An antibody Fv against a firefly CBM39 protein

The starting design is an antibody Fv whose heavy chain (HC) and light chain (LC) loops lie across strands and loops of a CBM39 domain-containing protein from Photinus pyralis.

Target: MVRFKLAFLFIALLLLGGRRCCELKVSAFRAYQNNFVVFEITYEGSPRSIAIRLGVDQPVLNIENVNRIESSRNKVSRHGVNLQPLHLRVGDKIYYKLFMETQDGRGNCETATESFQIQEIKILNRN

Starting design: VH: EVQLLESGGGLVRPGGSLRLSCAASEFPIEDSSMVWVRQAPGKGLEWVSAISRRRRRTYYADSVKSRFTISRDNSKNTLYLQMNSLRAEDTAVYYCARLDLDDGVIEMLWGRGTLVTVSS VL: QSVLTQPPSVSAAPGQKVAVSCSGSSSNTGGGDFSWYQQLPGTAPKLLIYDSKRRASGIPDRFSGSKSGTSATLGITGLQTGDEADYYCGTAGDNRTGQVFGGGTRLTVL

Folding the sequences together gives this model.
Amino acid sequence: MVRFKLAFLFIALLLLGGRRCCELKVSAFRAYQNNFVVFEITYEGSPRSIAIRLGVDQPVLNIENVNRIESSRNKVSRHGVNLQPLHLRVGDKIYYKLFMETQDGRGNCETATESFQIQEIKILNRN
Amino acid sequence: EVQLLESGGGLVRPGGSLRLSCAASEFPIEDSSMVWVRQAPGKGLEWVSAISRRRRRTYYADSVKSRFTISRDNSKNTLYLQMNSLRAEDTAVYYCARLDLDDGVIEMLWGRGTLVTVSS
Amino acid sequence: QSVLTQPPSVSAAPGQKVAVSCSGSSSNTGGGDFSWYQQLPGTAPKLLIYDSKRRASGIPDRFSGSKSGTSATLGITGLQTGDEADYYCGTAGDNRTGQVFGGGTRLTVL
Repeated sequence: MVRFKLAFLFIALLLLGGRRCCELKVSAFRAYQNNFVVFEITYEGSPRSIAIRLGVDQPVLNIENVNRIESSRNKVSRHGVNLQPLHLRVGDKIYYKLFMETQDGRGNCETATESFQIQEIKILNRN
Repeated sequence: EVQLLESGGGLVRPGGSLRLSCAASEFPIEDSSMVWVRQAPGKGLEWVSAISRRRRRTYYADSVKSRFTISRDNSKNTLYLQMNSLRAEDTAVYYCARLDLDDGVIEMLWGRGTLVTVSS
Repeated sequence: QSVLTQPPSVSAAPGQKVAVSCSGSSSNTGGGDFSWYQQLPGTAPKLLIYDSKRRASGIPDRFSGSKSGTSATLGITGLQTGDEADYYCGTAGDNRTGQVFGGGTRLTVL
């Protein structure tokens, strides 16, 4: 009885993937001197799309990037965002939300608004 | 206490200029996103202008672009809105506001507003 | 023309509940989130709801928000006479405008 109830609860939590969808997260961030940024976003399941909405130095998320998910091989979505004409500097704050859209539009998931400060601007030229 | 106080409103003729001030108490104004929102008498809210943290970026509504300039003076802990080429439709109460995100929570602090009347 | 459409007024009796609607389009909301503001007579606006459903600091739980598609709803339960105010929805605008407000809804508590 107890084992069956625990197993059922565990399976029910897995089947309610919406809670796990809301744990989308940025796993890596890189900013470049040409005002290009790359977000790597980890996700679960097999969504139609992964999106990020962001604002630079204000929590007004007026910049969007959306990737269509063609294969769930890696469960990582890379988002290259050109922030022209903004000029990025160390200390700039990025505010963002993440979104996942399912094929049927009923399992969509989004995160709370989060932020971090840019610690490094990478140089494009390699010697 | 943490607060914002606007000043500099008044009566001005069309084509004239005014500078609004928004003095911040008990927080450094340079560390926050600051906005101006206006409200014409008996009308709704209209977003006018914003300045990001550390004055890196400024934003303007199309209706005021090129005529208004948002700025701040960190030594006086004061936000400004320079308004030039004023028109009758600029008549409104002007509010300044601070917009922050603290540990996942958006916080907003509004001033009391200052009235600008543009009339012949 | 307002980018976000709200009814001009709603009313309900003390102790009852009311909903305030806010309708946008995909071009002006972009799947983004809504905010809600309360403006009591003669005062500055106050943030009630951000991220469509989260209450601002100090806002009682009888205020709630939700979204569906490009529309948002502010819910108020246990109405009090002190809730009589104008209510505005807002959303992030396109990359040029910053923010967009609805036209406002006047709540009368009868």

Numbering is sequential along each chain, and residues without an HC or LC prefix belong to the target. HC R56 and HC R57 form salt bridges with D92, and HC R57 also pairs with D57. HC L99 rests on P59 and HC L101 on Y95, while LC D33 and LC D51 lie against K97. All structures and effects on binding here are computed, so they are plausible estimates rather than measurements.

Round 1 tries HC G104→Q + LC D51→E on the starting design, the first baseline. The glycine grazes T113, while the aspartate touches K97 and hydrogen-bonds to T113. The pair is predicted to weaken the interaction greatly. No reliable pose emerges, so the cause cannot be traced.

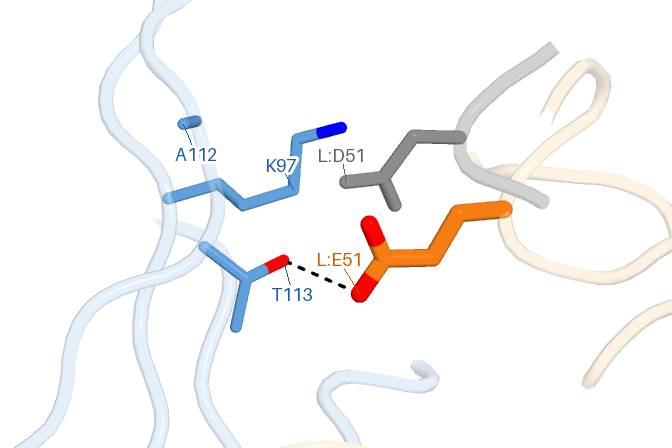
LC D51→E near K97, A112 and T113, with the old side chain gray, the new one orange and target residues blue. The close-ups each come from a single predicted structure, whose polar contacts are dashed; the text follows the consensus of the predictions, so the two can differ.

Round 2 tries HC L99→H + LC G31→F. The leucine rests on P59, and the glycine has no lasting contact. Compared with the baseline, predicted affinity rises greatly, and both swaps are kept. The histidine stays on P59, while the phenylalanine covers A51, V66, F99 and E101. Elsewhere, LC D51 gains a salt bridge to K97, and LC R96 gains hydrogen bonds to N62 and N82. Burying a largely nonpolar patch probably helps, though neither swap is tested alone.

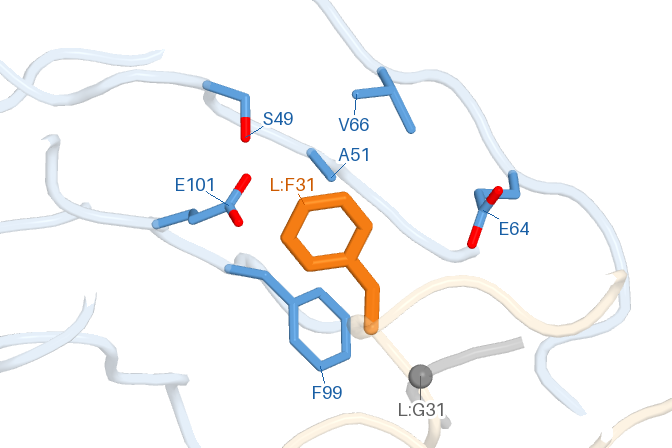
LC G31→F with S49, A51, E64, V66, F99 and E101.

Round 3 tries HC H99→F + LC R96→I. The histidine touches P59, and the arginine hydrogen-bonds to N62 and the backbone of N82, L83 and Q84. Engagement with the target likely fades sharply. The new ring still meets P59, but the isoleucine only leans on L86. A plausible cause is that a hydrocarbon side chain cannot replace arginine's hydrogen bonds.

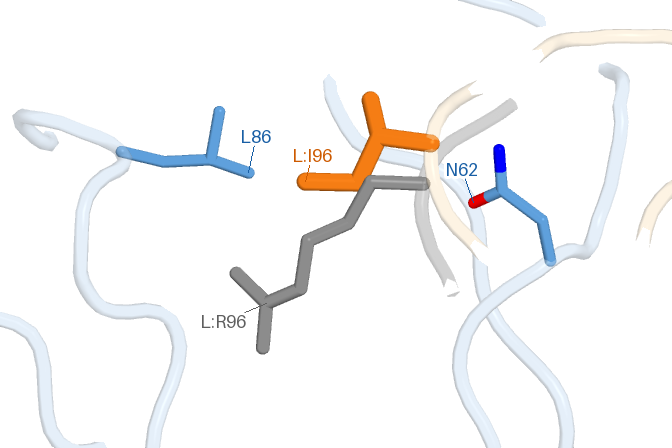
LC R96→I near N62 and L86, with the old binder laid onto the new pose.

Round 4 tries HC Y59→Q + LC F31→T + LC A92→E. The tyrosine contacts V56, Q58 and L86, the phenylalanine covers the V66 patch, and the alanine touches L61. Under these swaps, modelled binding is far worse. The threonine hydrogen-bonds to R53, the other new residues make little contact, and in a shifted pose HC R57 loses its salt bridges. Lost packing at several sites may be responsible.

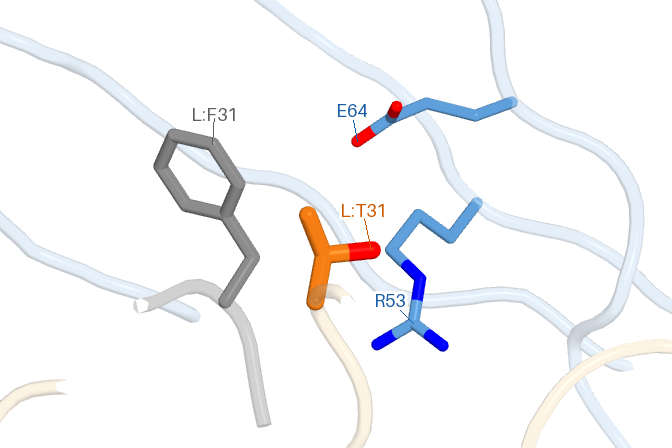
LC F31→T near R53 and E64, with the old binder laid onto the new pose.

Round 5 tries LC D33→G + LC R96→K. The aspartate pairs with K97, close to the like-charged E110, and the arginine holds N62 and the N82 to Q84 backbone. What this variant does to predicted binding is reduce it severely. Glycine gives up the salt bridge, and lysine keeps N62 and Q84 but loses N82 and L83. Either loss could matter, as lysine retains the charge but lacks arginine's broad hydrogen-bonding head.

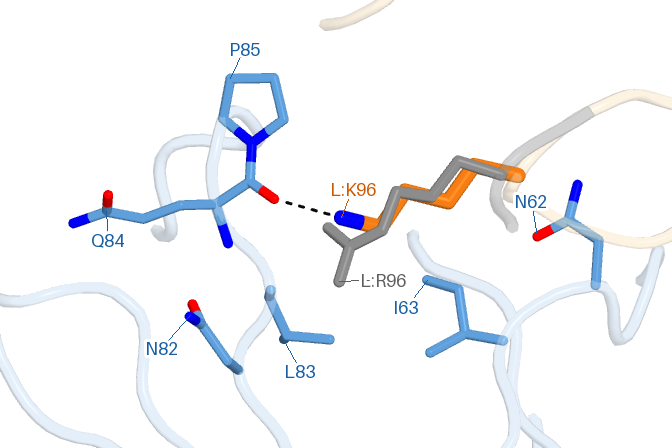
LC R96→K with N62, I63 and N82 through P85.

Round 6 tries HC L101→Y + LC F31→T. The leucine lies on Y95 and T113, and the phenylalanine on the V66 patch. The thing to know about this pair is that it greatly weakens the computed interaction. No dependable pose is found, so crowding by the tyrosine and loss of the light-chain ring are only possible explanations.

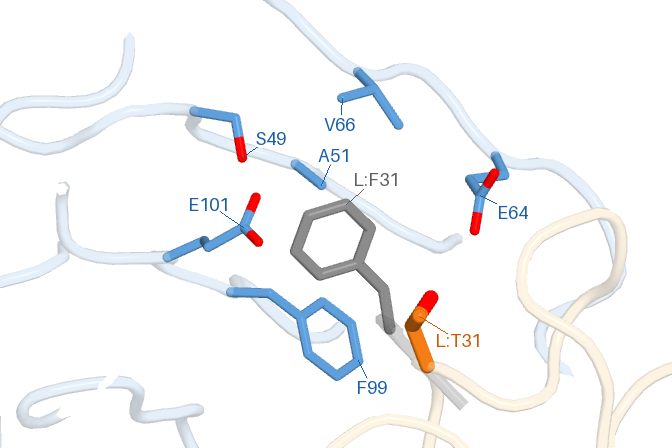
LC F31→T near A51, V66, F99 and E101, with the variant laid onto the earlier design's pose.

Round 7 tries HC S33→D + HC R57→A. The serine touches Q58, while the arginine bridges to D57 and D92 and bonds to the H87 backbone. Against the baseline, affinity is predicted to drop steeply, and the placement becomes uncertain. Removing a positive charge and adding a negative one probably suits this acidic region poorly.

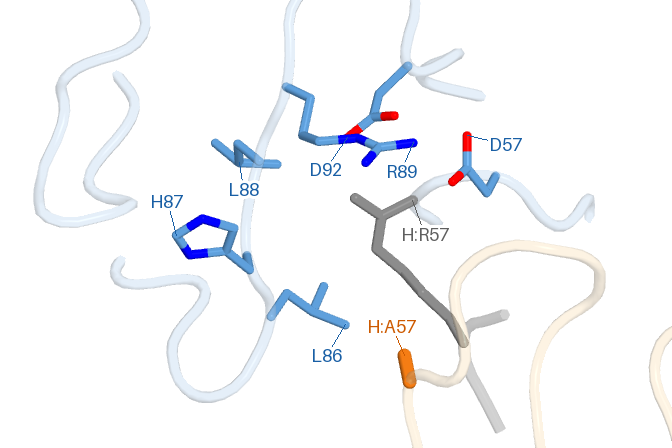
HC R57→A with D57, L86 through R89, and D92.

Round 8 tries LC F31→D + LC S52→N + LC G98→W. The phenylalanine covers its patch, while the serine and glycine just brush E110 and V60, respectively. Engagement likely remains about steady, and the baseline stands. In a shifted pose, the aspartate's backbone bonds to R53, the asparagine bonds to E110, and the tryptophan spreads over Q58, P59 and V60. These contacts may offset the lost phenylalanine.

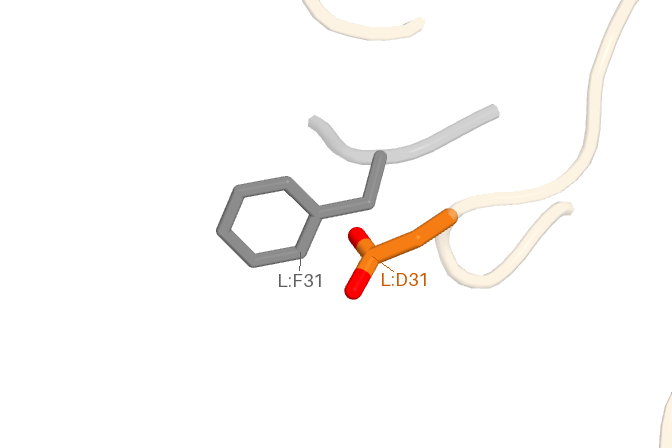
LC F31→D, with the old binder laid onto the new pose and no target residue close enough to draw.

Round 9 tries LC T97→N + LC Q99→L. The threonine's backbone bonds to N62, and the glutamine rests on V60. Under this pair, predicted binding is better, and both swaps join the baseline. Those contacts persist, while HC D100 gains a hydrogen bond to Y95 and LC D51 settles against A112 and T113. Leucine may be a better partner for the nonpolar V60, but the credit cannot be divided.

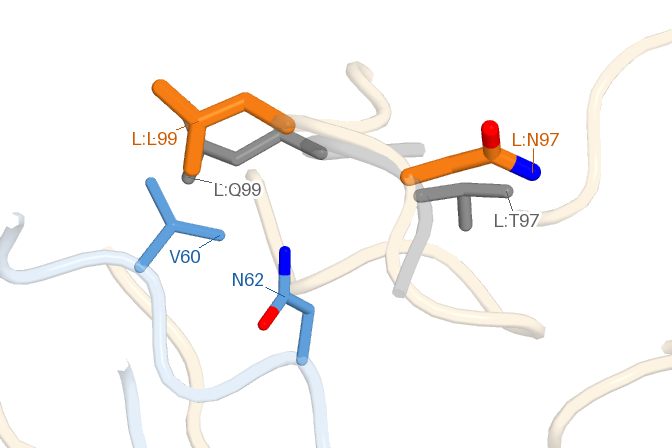
LC T97→N + LC Q99→L with V60 and N62.

Round 10 tries HC Y59→F + LC F31→T + LC N97→Y. The tyrosine now only skims V56, Q58 and L86, the phenylalanine covers its patch, and the asparagine's backbone bonds to N62. The effect on modelled binding is a large reduction. HC F59 meets L86 and LC Y97 keeps the backbone bond. LC T31 reaches R53, E64 and F99 but leaves A51 and V66, and LC D51 loses its salt bridge. Polar contacts seem a poor trade for the ring, although threonine is never tested alone.

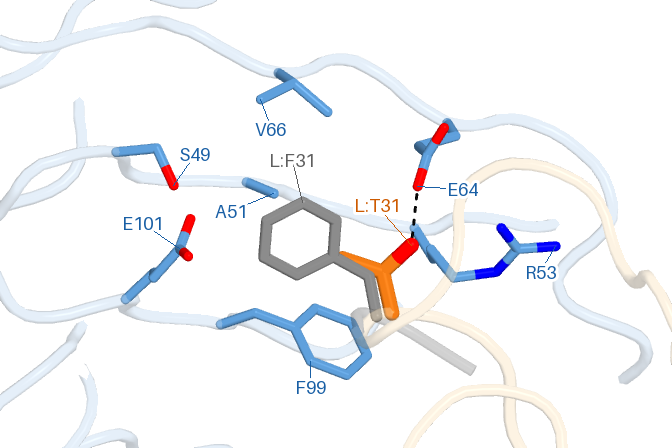
LC F31→T with A51, R53, E64, V66 and F99.

Round 11 tries HC Y59→H + HC L101→I. The tyrosine sits loosely by V56, Q58 and L86, and the leucine lies on Y95, T113 and E114. These swaps are expected to weaken the interaction greatly. The histidine grazes Q58, and the isoleucine contacts P59, K93, Y95 and T113. These local contacts do not explain the drop, but HC R57 loses its hold on H87 and D92, which may.

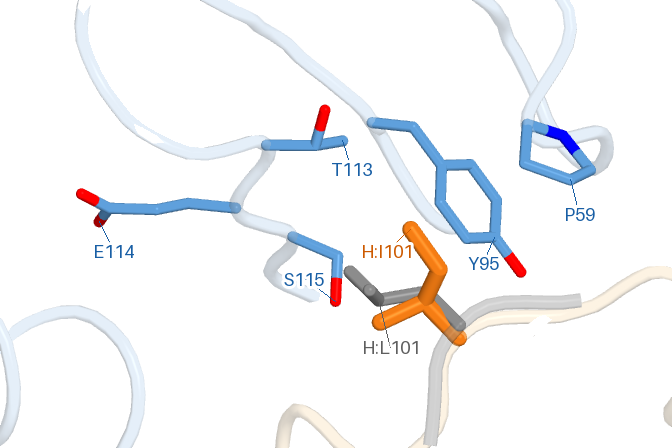
HC L101→I with P59, Y95, T113, E114 and S115.

Round 12 tries HC R53→L + HC I106→T. The arginine lies against D57 and K93, with a salt bridge and a backbone hydrogen bond to D57. The isoleucine lightly touches P59 and T113. Relative to the baseline, predicted affinity falls greatly. With no trustworthy pose, the cause stays open.

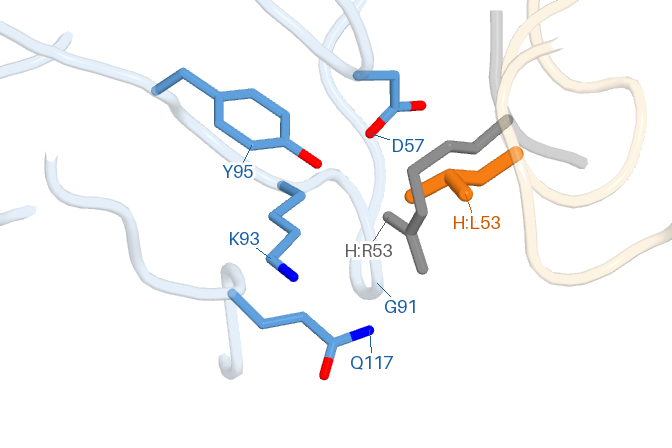
HC R53→L with D57, G91, K93, Y95 and Q117.

Round 13 tries HC S52→G + HC R53→Y + LC G32→V. The serine touches D57, the arginine holds D57 and K93, and the glycine skims F99 and E110. Engagement likely intensifies, and all three swaps enter the baseline. The tyrosine keeps the packing and backbone bond and adds a hydrogen bond to Q117, while the new glycine and valine make only faint contact. A salt bridge from this position therefore appears dispensable. A ring with a polar tip may fit well, though the other swaps could contribute.

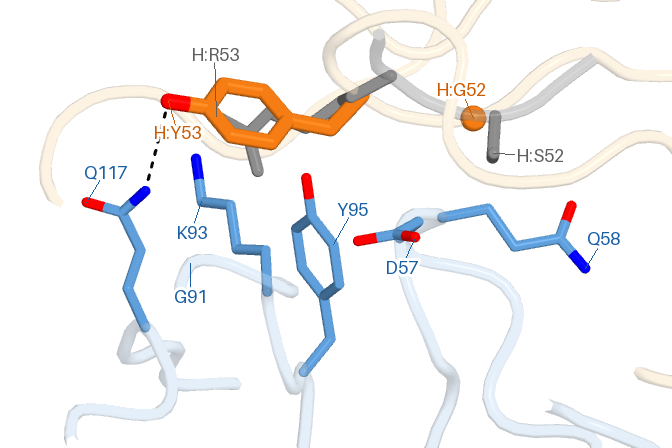
HC R53→Y + HC S52→G with D57, Q58, K93 and Q117.

Round 14 tries LC D33→T + LC R54→Y. The aspartate pairs with K97 and touches F99, and the arginine rests on A112. Under this pair, computed binding is essentially unaffected, and the baseline stays. The threonine still touches K97, while the tyrosine hardly reaches A112. Losing the salt bridge may be balanced by relief of repulsion from E110.

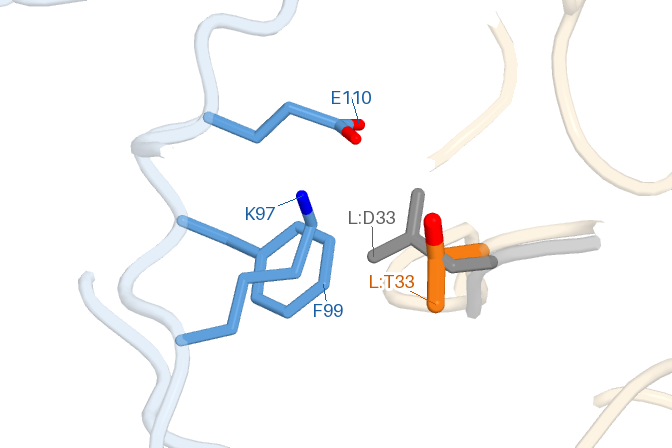
LC D33→T with K97, F99 and E110.

Round 15 tries HC A50→S + LC D51→L. The alanine brushes Q58, and the aspartate pairs with K97 and hydrogen-bonds to T113. What the variant does to predicted binding is cut it sharply. The serine remains a marginal contact, and the leucine touches K97 without any of the polar bonds. Together with the glutamate in round 1, this suggests that both charge and short reach matter here, although each comes with a second swap.

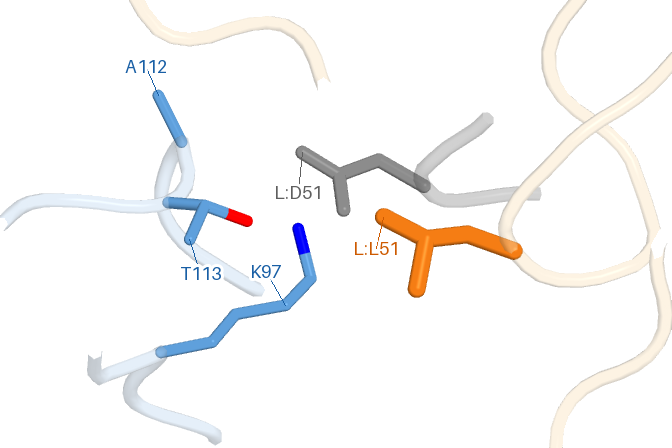
LC D51→L with K97, A112 and T113.

The best design is the baseline from round 13, predicted to bind far better than the start. It carries HC S52→G + HC R53→Y + HC L99→H + LC G31→F + LC G32→V + LC T97→N + LC Q99→L.

Final design: VH: EVQLLESGGGLVRPGGSLRLSCAASEFPIEDSSMVWVRQAPGKGLEWVSAIGYRRRRTYYADSVKSRFTISRDNSKNTLYLQMNSLRAEDTAVYYCARHDLDDGVIEMLWGRGTLVTVSS VL: QSVLTQPPSVSAAPGQKVAVSCSGSSSNTGFVDFSWYQQLPGTAPKLLIYDSKRRASGIPDRFSGSKSGTSATLGITGLQTGDEADYYCGTAGDNRNGLVFGGGTRLTVL

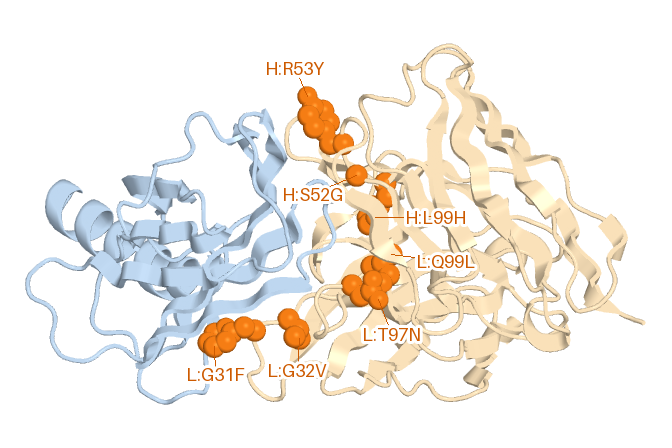
The final complex, with the target pale blue, the binder pale orange and side chains that differ from the start as orange spheres.

Against this target, the predictions favor nonpolar packing anchored by well-placed polar groups, with the caution that every swap is judged in combination. The packing comes from phenylalanine at LC 31 over A51, V66 and F99, leucine at LC 99 on V60, leucine at HC 101 on Y95, and histidine at HC 99 on P59. Tyrosine suits HC 53, where it lies against D57 and K93 and reaches Q117. The polar anchors are arginine at HC 57 for D57 and D92, arginine at LC 96 for the backbone around N82 and Q84, and aspartate at LC 51 for K97 and T113. LC 33 and LC 54 appear to tolerate some change. The predictions disfavor replacing the anchors, even with close relatives, altering HC Y59 or HC L101, and removing the LC 31 ring without new packing elsewhere.